Designing a minibinder against a NIPSNAP family protein

The target is a NIPSNAP family protein from Chloroflexota, possibly a single domain of it.

Target sequence: MFFELRVYPLKPGKSQEFARYMDEEIIPYQLSKGMTVLASFLNDAEDTYVWIRRFADEAEKEALYDAVYNNDYWQNEVSPKLPHLMDRAGIEVTILKATPRSFMQ

Starting binder: HRRLTPAERRREKRRLRRKIRRVLREIRAEGFDLPNVVIQARLQVQRTIARGLTPEEVRMALDALEEVLAELRR

The predicted pose of the binder on its target:
Amino acid sequence: MFFELRVYPLKPGKSQEFARYMDEEIIPYQLSKGMTVLASFLNDAEDTYVWIRRFADEAEKEALYDAVYNNDYWQNEVSPKLPHLMDRAGIEVTILKATPRSFMQ
Amino acid sequence: HRRLTPAERRREKRRLRRKIRRVLREIRAEGFDLPNVVIQARLQVQRTIARGLTPEEVRMALDALEEVLAELRR
Repeated sequence: MFFELRVYPLKPGKSQEFARYMDEEIIPYQLSKGMTVLASFLNDAEDTYVWIRRFADEAEKEALYDAVYNNDYWQNEVSPKLPHLMDRAGIEVTILKATPRSFMQ
Repeated sequence: HRRLTPAERRREKRRLRRKIRRVLREIRAEGFDLPNVVIQARLQVQRTIARGLTPEEVRMALDALEEVLAELRR
């Protein structure tokens, strides 16, 4: 069991548009493939988007990544829209394990 | 998969609301306080209801969940 903390720098003025796109399109899509999404946030300055995904193990992560990303919908419709909204080169991903008192397990 | 008509969408949303209320009753019967009920409901909808749905149906399930959870907070 582990988590991905994903931190995305946003283009100026794009925070609300990006959050809507995540909430209305990307998250429902990823959930439909079996992904677990536990958190979705903007920081107070609204220049950074933060979200958390959960995986049972590395095999599940590999299968979900294939199902979510290795297809025409993601590659041709979703991925090309992202550079307009956020800085892809600035994405930071941290792998996390829960401690016993975490709500996220 | 074809888009749902407005009537089909309303019927499906009612079906999803019933499933969500059933899940919520089970969580509450276990004695969780309200913050933990909300967390467990969101997790259980992802694990048990959203799997195998289309993205449109997942959006409908998530909307229905938030409406049902809002009823608990009134």

However plausible they look, all structures and binding outcomes here are computed, not measured.

Candidate 1. Q: Is Gly52Phe predicted to bind better than the baseline, the best design so far, which here is the starting binder? A: No, it is the poorer binder, and glycine stays. This binder loop residue only grazes the target's Ser32, and with phenylalanine no reliable complex is predicted. Glycine allows backbone angles that other residues resist, which this loop may need.

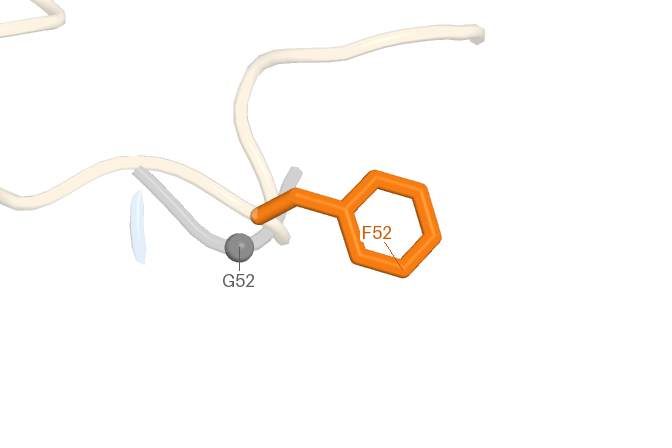
Gly52Phe, with no target residue near enough to draw; close-ups show the old side chain in gray, the new in orange and target residues in blue. Only one of the repeated predictions is pictured each time, with dashes for its possible hydrogen bonds; the text follows the consensus of the predictions, so the two can differ.

Candidate 2. Q: Judge Gln46Lys: does predicted binding drop? A: Yes, it drops, so glutamine stays. In the binder's second helix, Gln46 rests on the target's Leu31 and hydrogen-bonds to the backbone of Val37. The lysine version cannot be placed with confidence. A neutral amide probably suits this partly nonpolar spot better than a charge.

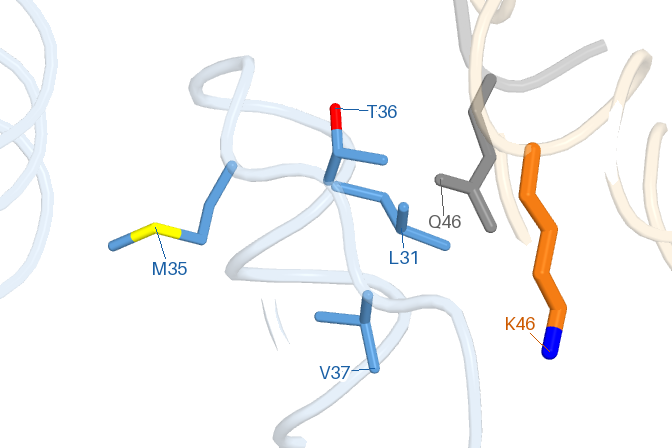
Gln46Lys with the target's Leu31, Met35, Thr36 and Val37.

Candidate 3. Q: Should Leu53Tyr with Arg59Met be considered a downgrade? A: Yes, a predicted downgrade, and neither is kept. The binder's loop residue Leu53 just brushes the target's Ser32. Arg59, in the third helix, lies against the target's Glu24 and Pro28, hydrogen-bonds to the Glu24 backbone and forms a salt bridge with Glu25. The candidate has no dependable pose. Methionine cannot replace those polar bonds, but either substitution could be responsible.

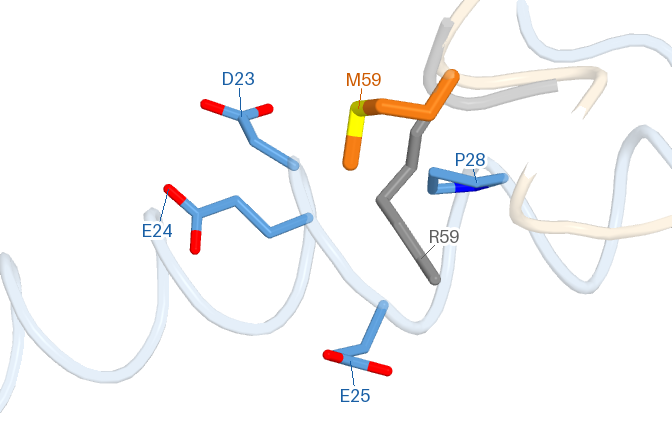
Arg59Met with the target's Asp23, Glu24, Glu25 and Pro28.

Candidate 4. Q: Would you keep Ile39Tyr or drop it? A: Keep it; predicted binding improves, and this becomes the baseline. Ile39, in the binder's second helix, leans on the target's Phe103. Tyrosine retains that contact, reaches Met104 and hydrogen-bonds to the backbone of Gln105. Its longer, hydroxyl-tipped ring seems well matched to the target's tail, which offers both nonpolar side chains and a backbone partner.

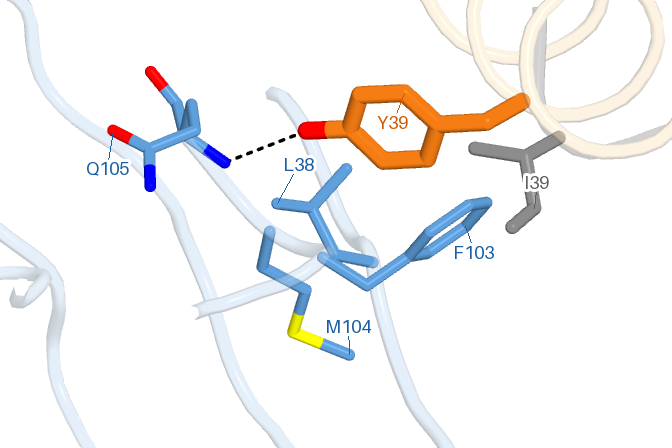
Ile39Tyr with the target's Leu38, Phe103, Met104 and Gln105.

Candidate 5. Q: Does Pro35Phe make a better binder than the baseline? A: No, a poorer one by prediction, so proline remains. Pro35, early in the binder's second helix, lightly touches the target's Phe103. A second aromatic ring might seem a natural partner, yet no trustworthy pose emerges. Proline may be helping to start the helix, or the ring may not fit.

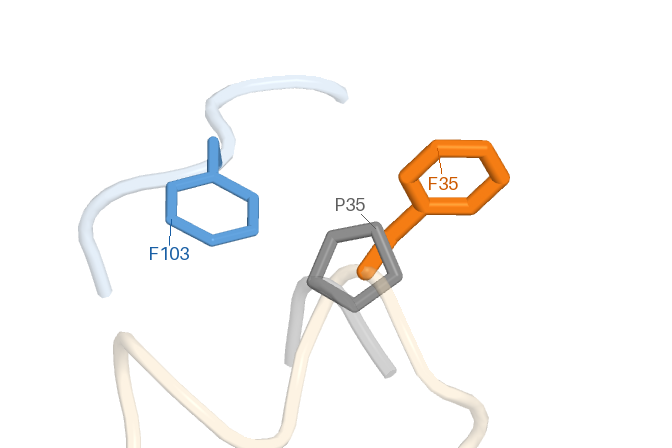
Pro35Phe with the target's Phe103.

Candidate 6. Q: Consider Asn36Val: does modelled binding fall? A: No, it climbs, and valine joins the baseline. Both side chains, in the binder's second helix, only skim the target's Phe103, so the contacts do not explain the gain. A nonpolar neighbor may simply suit that ring better.

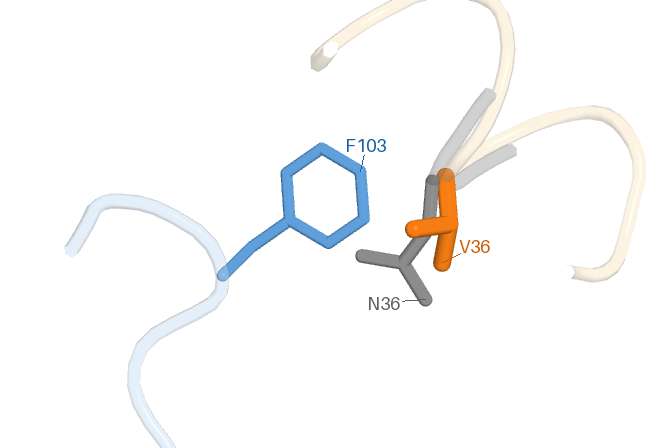
Asn36Val with the target's Phe103.

Candidate 7. Q: Is Arg47Tyr a step down from the baseline? A: Yes, a large predicted step down, and it is discarded. Arg47, in the binder's second helix, sits near the like charge of the target's Arg54. Tyrosine removes that repulsion but makes only glancing contact with the target's Thr36 and Arg54. Elsewhere, the binder's Tyr39 loses the target's Met104, and its Gly52 loses a backbone hydrogen bond with the target's Ser32. The ring may be nudging the binder out of position.

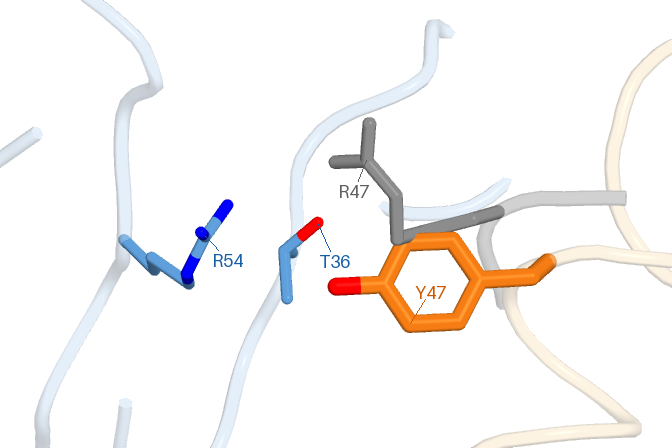
Arg47Tyr with the target's Thr36 and Arg54.

Candidate 8. Q: Should Leu43Ile stay or go? A: Either would do; predicted binding hardly shifts, so the baseline retains leucine. In the binder's second helix, Leu43 grazes the target's Thr36 and Leu38, while isoleucine settles against Leu38. That closer nonpolar contact brings no clear benefit in this design.

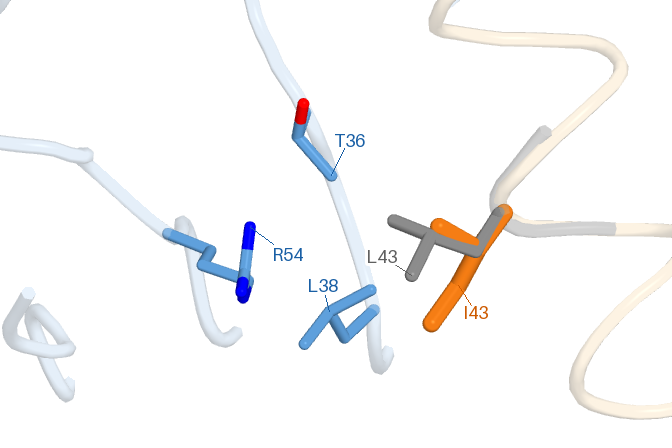
Leu43Ile with the target's Thr36, Leu38 and Arg54.

Candidate 9. Q: Do Gln46Trp and Arg51His together outdo the baseline? A: No, they are predicted to bind far more poorly, and both are dropped. The binder's Gln46 contacts the target's Leu31 and the Val37 backbone, while its loop residue Arg51 lies over the target's Gly34. With both replaced, the binder finds no convincing placement. Tryptophan lacks the amide, as lysine did, and histidine lacks arginine's reach, but their effects cannot be separated.

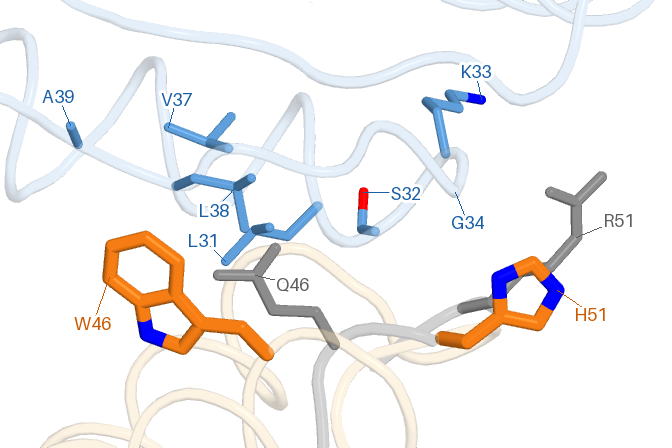
Gln46Trp and Arg51His with target residues including Leu31, Gly34 and Val37.

Candidate 10. Q: Judge Val36Ala with Arg51Gly: does predicted binding drop? A: Yes, steeply, so neither is carried forward. The binder's Val36 has only a faint contact with the target's Phe103, whereas Arg51 covers the target's Gly34. The resulting complex is too uncertain to read. Removing the arginine side chain is a plausible cause, though the smaller residue at 36 may contribute.

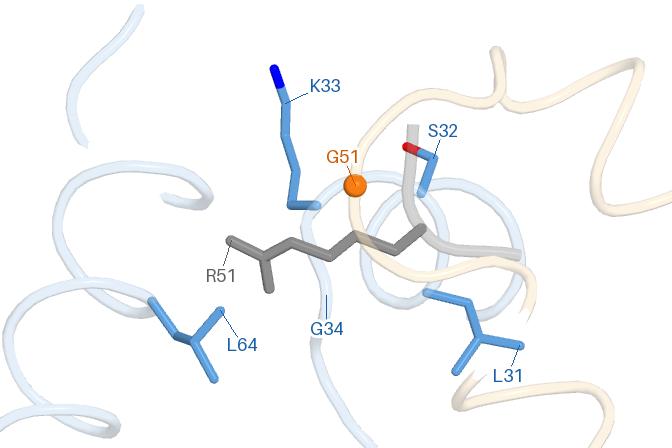
Arg51Gly with the target's Leu31, Ser32, Lys33, Gly34 and Leu64.

Candidate 11. Q: Should Arg47Gln with Pro55Ile count as a downgrade? A: No, a large predicted upgrade, and both enter the baseline. Glutamine ends the like-charge pairing with the target's Arg54, touching it and Thr36 only lightly, without tyrosine's bulk. In the binder's third helix, Pro55 rests on the target's Tyr29, and isoleucine extends that contact to Tyr73. The binder's Ala50 also comes to rest on the target's Leu31. Charge relief and better nonpolar packing could both help, and neither substitution can claim the gain alone.

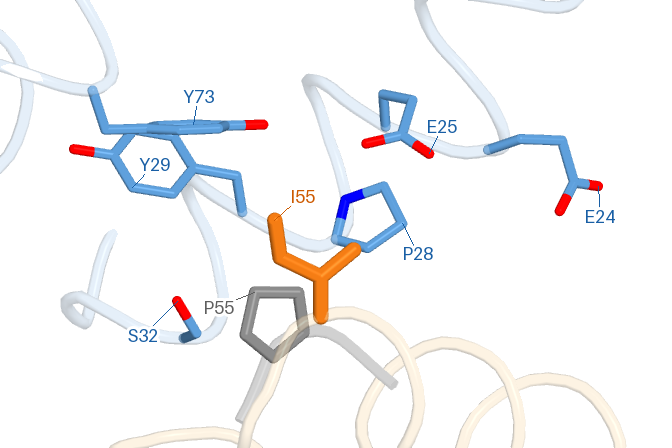
Pro55Ile with the target's Glu24, Glu25, Pro28, Tyr29, Ser32 and Tyr73.

Candidate 12. Q: Would you keep Ala50Met or drop it? A: Drop it; predicted binding suffers badly. Ala50, at the end of the binder's second helix, sets its methyl group against the target's Leu31. Methionine is nonpolar too, but gives no reliable pose. The gap probably has room for little more than a methyl.

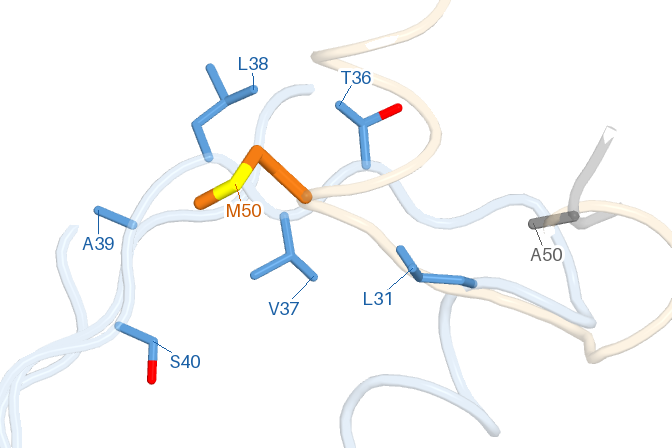
Ala50Met, laid onto the earlier design's pose, with target residues including Leu31, Thr36 and Val37.

Candidate 13. Q: Is the Gln47Trp version a better binder than the baseline? A: No, it is predicted to be much poorer, so glutamine stays. The binder's Gln47 brushes the target's Thr36 and Arg54, and with tryptophan the placement becomes uncertain. Taken with the tyrosine result, this suggests that large rings fit badly here, even though they carry no charge.

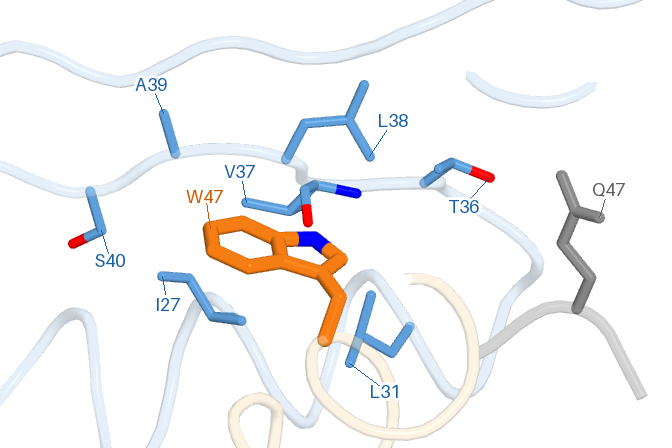
Gln47Trp, laid onto the earlier design's pose, with target residues including Leu31, Thr36 and Leu38.

Candidate 14. Q: Consider Ala50Asn: does modelled binding fall? A: Yes, sharply, and alanine remains. Replacing the methyl that meets the target's Leu31 with a polar side chain leaves no credible complex. Asparagine and methionine differ in chemistry but are both larger than alanine, so size is the likeliest shared problem.

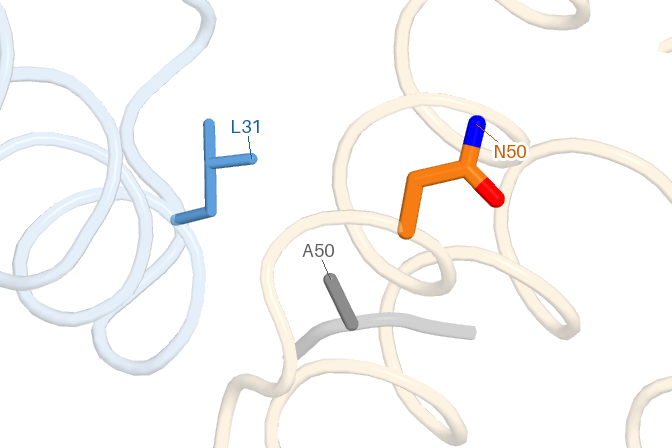
Ala50Asn, laid onto the earlier design's pose, with the target's Leu31.

Candidate 15. Q: Is Arg51Phe a downgrade from the baseline? A: Yes, a severe one by prediction, and it is set aside. Arginine reaches from the binder's loop onto the target's Gly34, while the phenylalanine version has no dependable pose. Unlike the histidine and glycine candidates, this one isolates position 51. A long, flexible side chain with a polar tip seems to suit the exposed backbone at this target glycine.

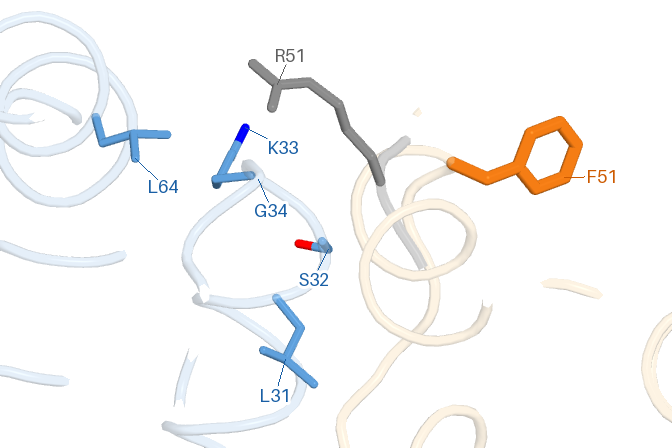
Arg51Phe, laid onto the earlier design's pose, with the target's Leu31, Ser32, Lys33, Gly34 and Leu64.

Candidate 16. Q: On the present baseline, would you keep Leu43Ile or drop it? A: Keep it; predicted binding improves, making this the new baseline. Leucine skims the target's Thr36, Leu38 and Arg54, whereas isoleucine again sits against Leu38. The binder's Ile55 also gains contact with the target's Glu25. The same substitution was neutral before Gln47 and Ile55 arrived, so its value appears to depend on how the rest of the binder is seated.

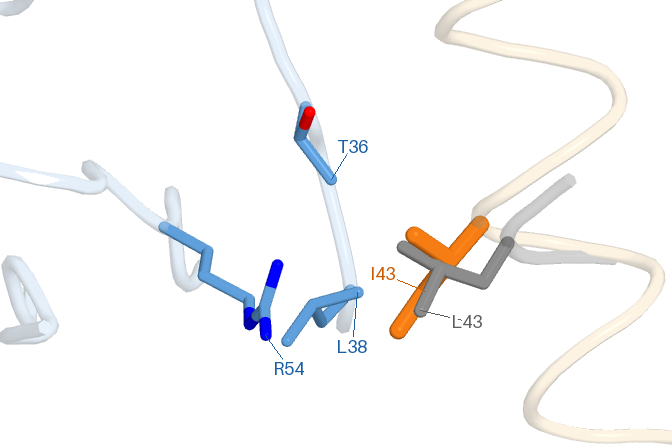
Leu43Ile with the target's Thr36, Leu38 and Arg54.

Candidate 17. Q: Does Tyr39Arg with Arg59Ala make a better binder? A: No, a far poorer one by prediction, and both are rejected. The binder's Tyr39 lies against the target's Leu38, Phe103 and Met104 and bonds to the Gln105 backbone. Its Arg59 engages the target's Glu24 backbone, Glu25 and Pro28. The candidate cannot be positioned reliably. It puts a charge on a nonpolar patch and removes a salt bridge, and either could account for the loss.

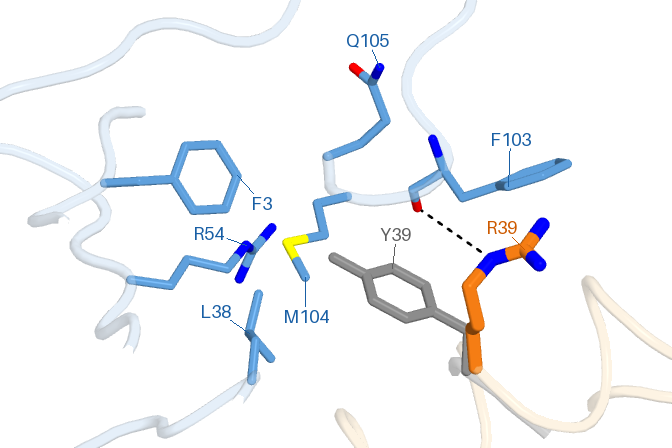
Tyr39Arg with the target's Phe3, Leu38, Arg54, Phe103, Met104 and Gln105.

Candidate 18. Q: Judge Leu53Val: does predicted binding drop? A: Yes, heavily, so leucine stays. The binder's Leu53 scarcely meets the target's Ser32, yet valine yields no trustworthy pose. So slight a contact does not explain the loss. Leucine may support the binder's own loop, which would also fit the earlier candidate containing Leu53Tyr.

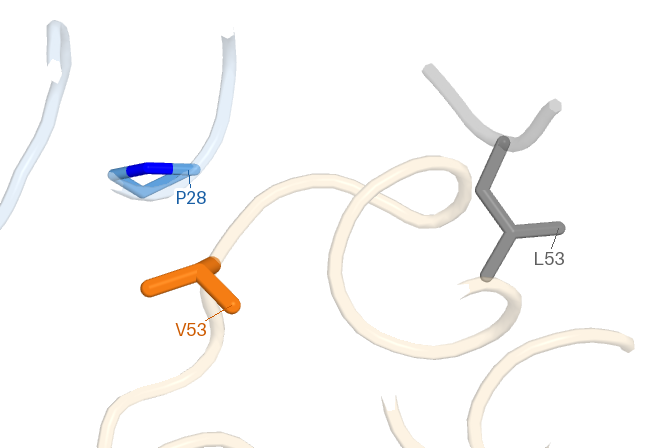
Leu53Val, laid onto the earlier design's pose, with the target's Pro28.

The best design overall is candidate 16, carrying Asn36Val, Ile39Tyr, Leu43Ile, Arg47Gln and Pro55Ile. It is predicted to bind far better than the starting binder, with a confidently modelled interface.

Final binder: HRRLTPAERRREKRRLRRKIRRVLREIRAEGFDLPVVVYQARIQVQQTIARGLTIEEVRMALDALEEVLAELRR

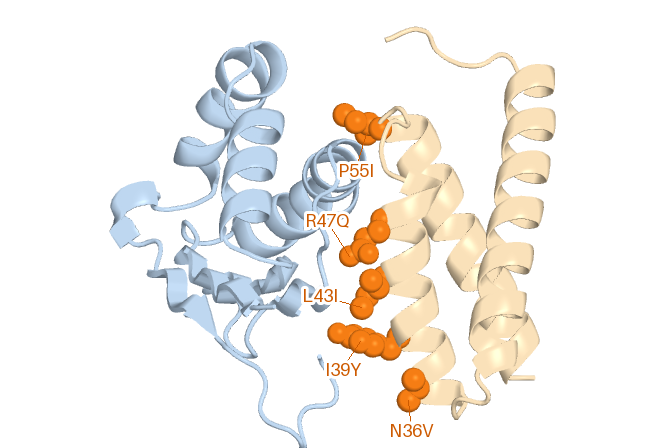
The whole final complex, with the target in pale blue, the binder in pale orange and side chains that differ from the start as orange spheres.

What does this target want? Along the binder's second helix, the predictions favor tyrosine at 39, covering the target's Leu38, Phe103 and Met104 and bonding to the Gln105 backbone. Around it, they favor Pro35 and Val36 near the target's Phe103 and, in the final setting, Ile43 on the target's Leu38. Neutral amides suit binder positions 46 and 47, which in the final model hydrogen-bond to the target's Val37 backbone and Thr36, respectively. Position 50 is best left as a small alanine against the target's Leu31.

In the binder's loop, the predictions favor Arg51 and Gly52, which bond to the backbone of the target's Gly34 and Ser32, along with Leu53. In the third helix, the binder's Ile55 meets the target's Glu25, Tyr29 and Tyr73, while its nonpolar Val58 and Leu62, never varied, cover the target's Leu31. Its Arg59 pairs with the target's Glu25, although positions 55 and 59 were changed only alongside others.

The predictions argue against large rings at binder positions 35, 47, 51 and 52, lysine at 46, enlarging Ala50 and shortening Leu53. A positive charge facing the target's Arg54 is probably also best avoided.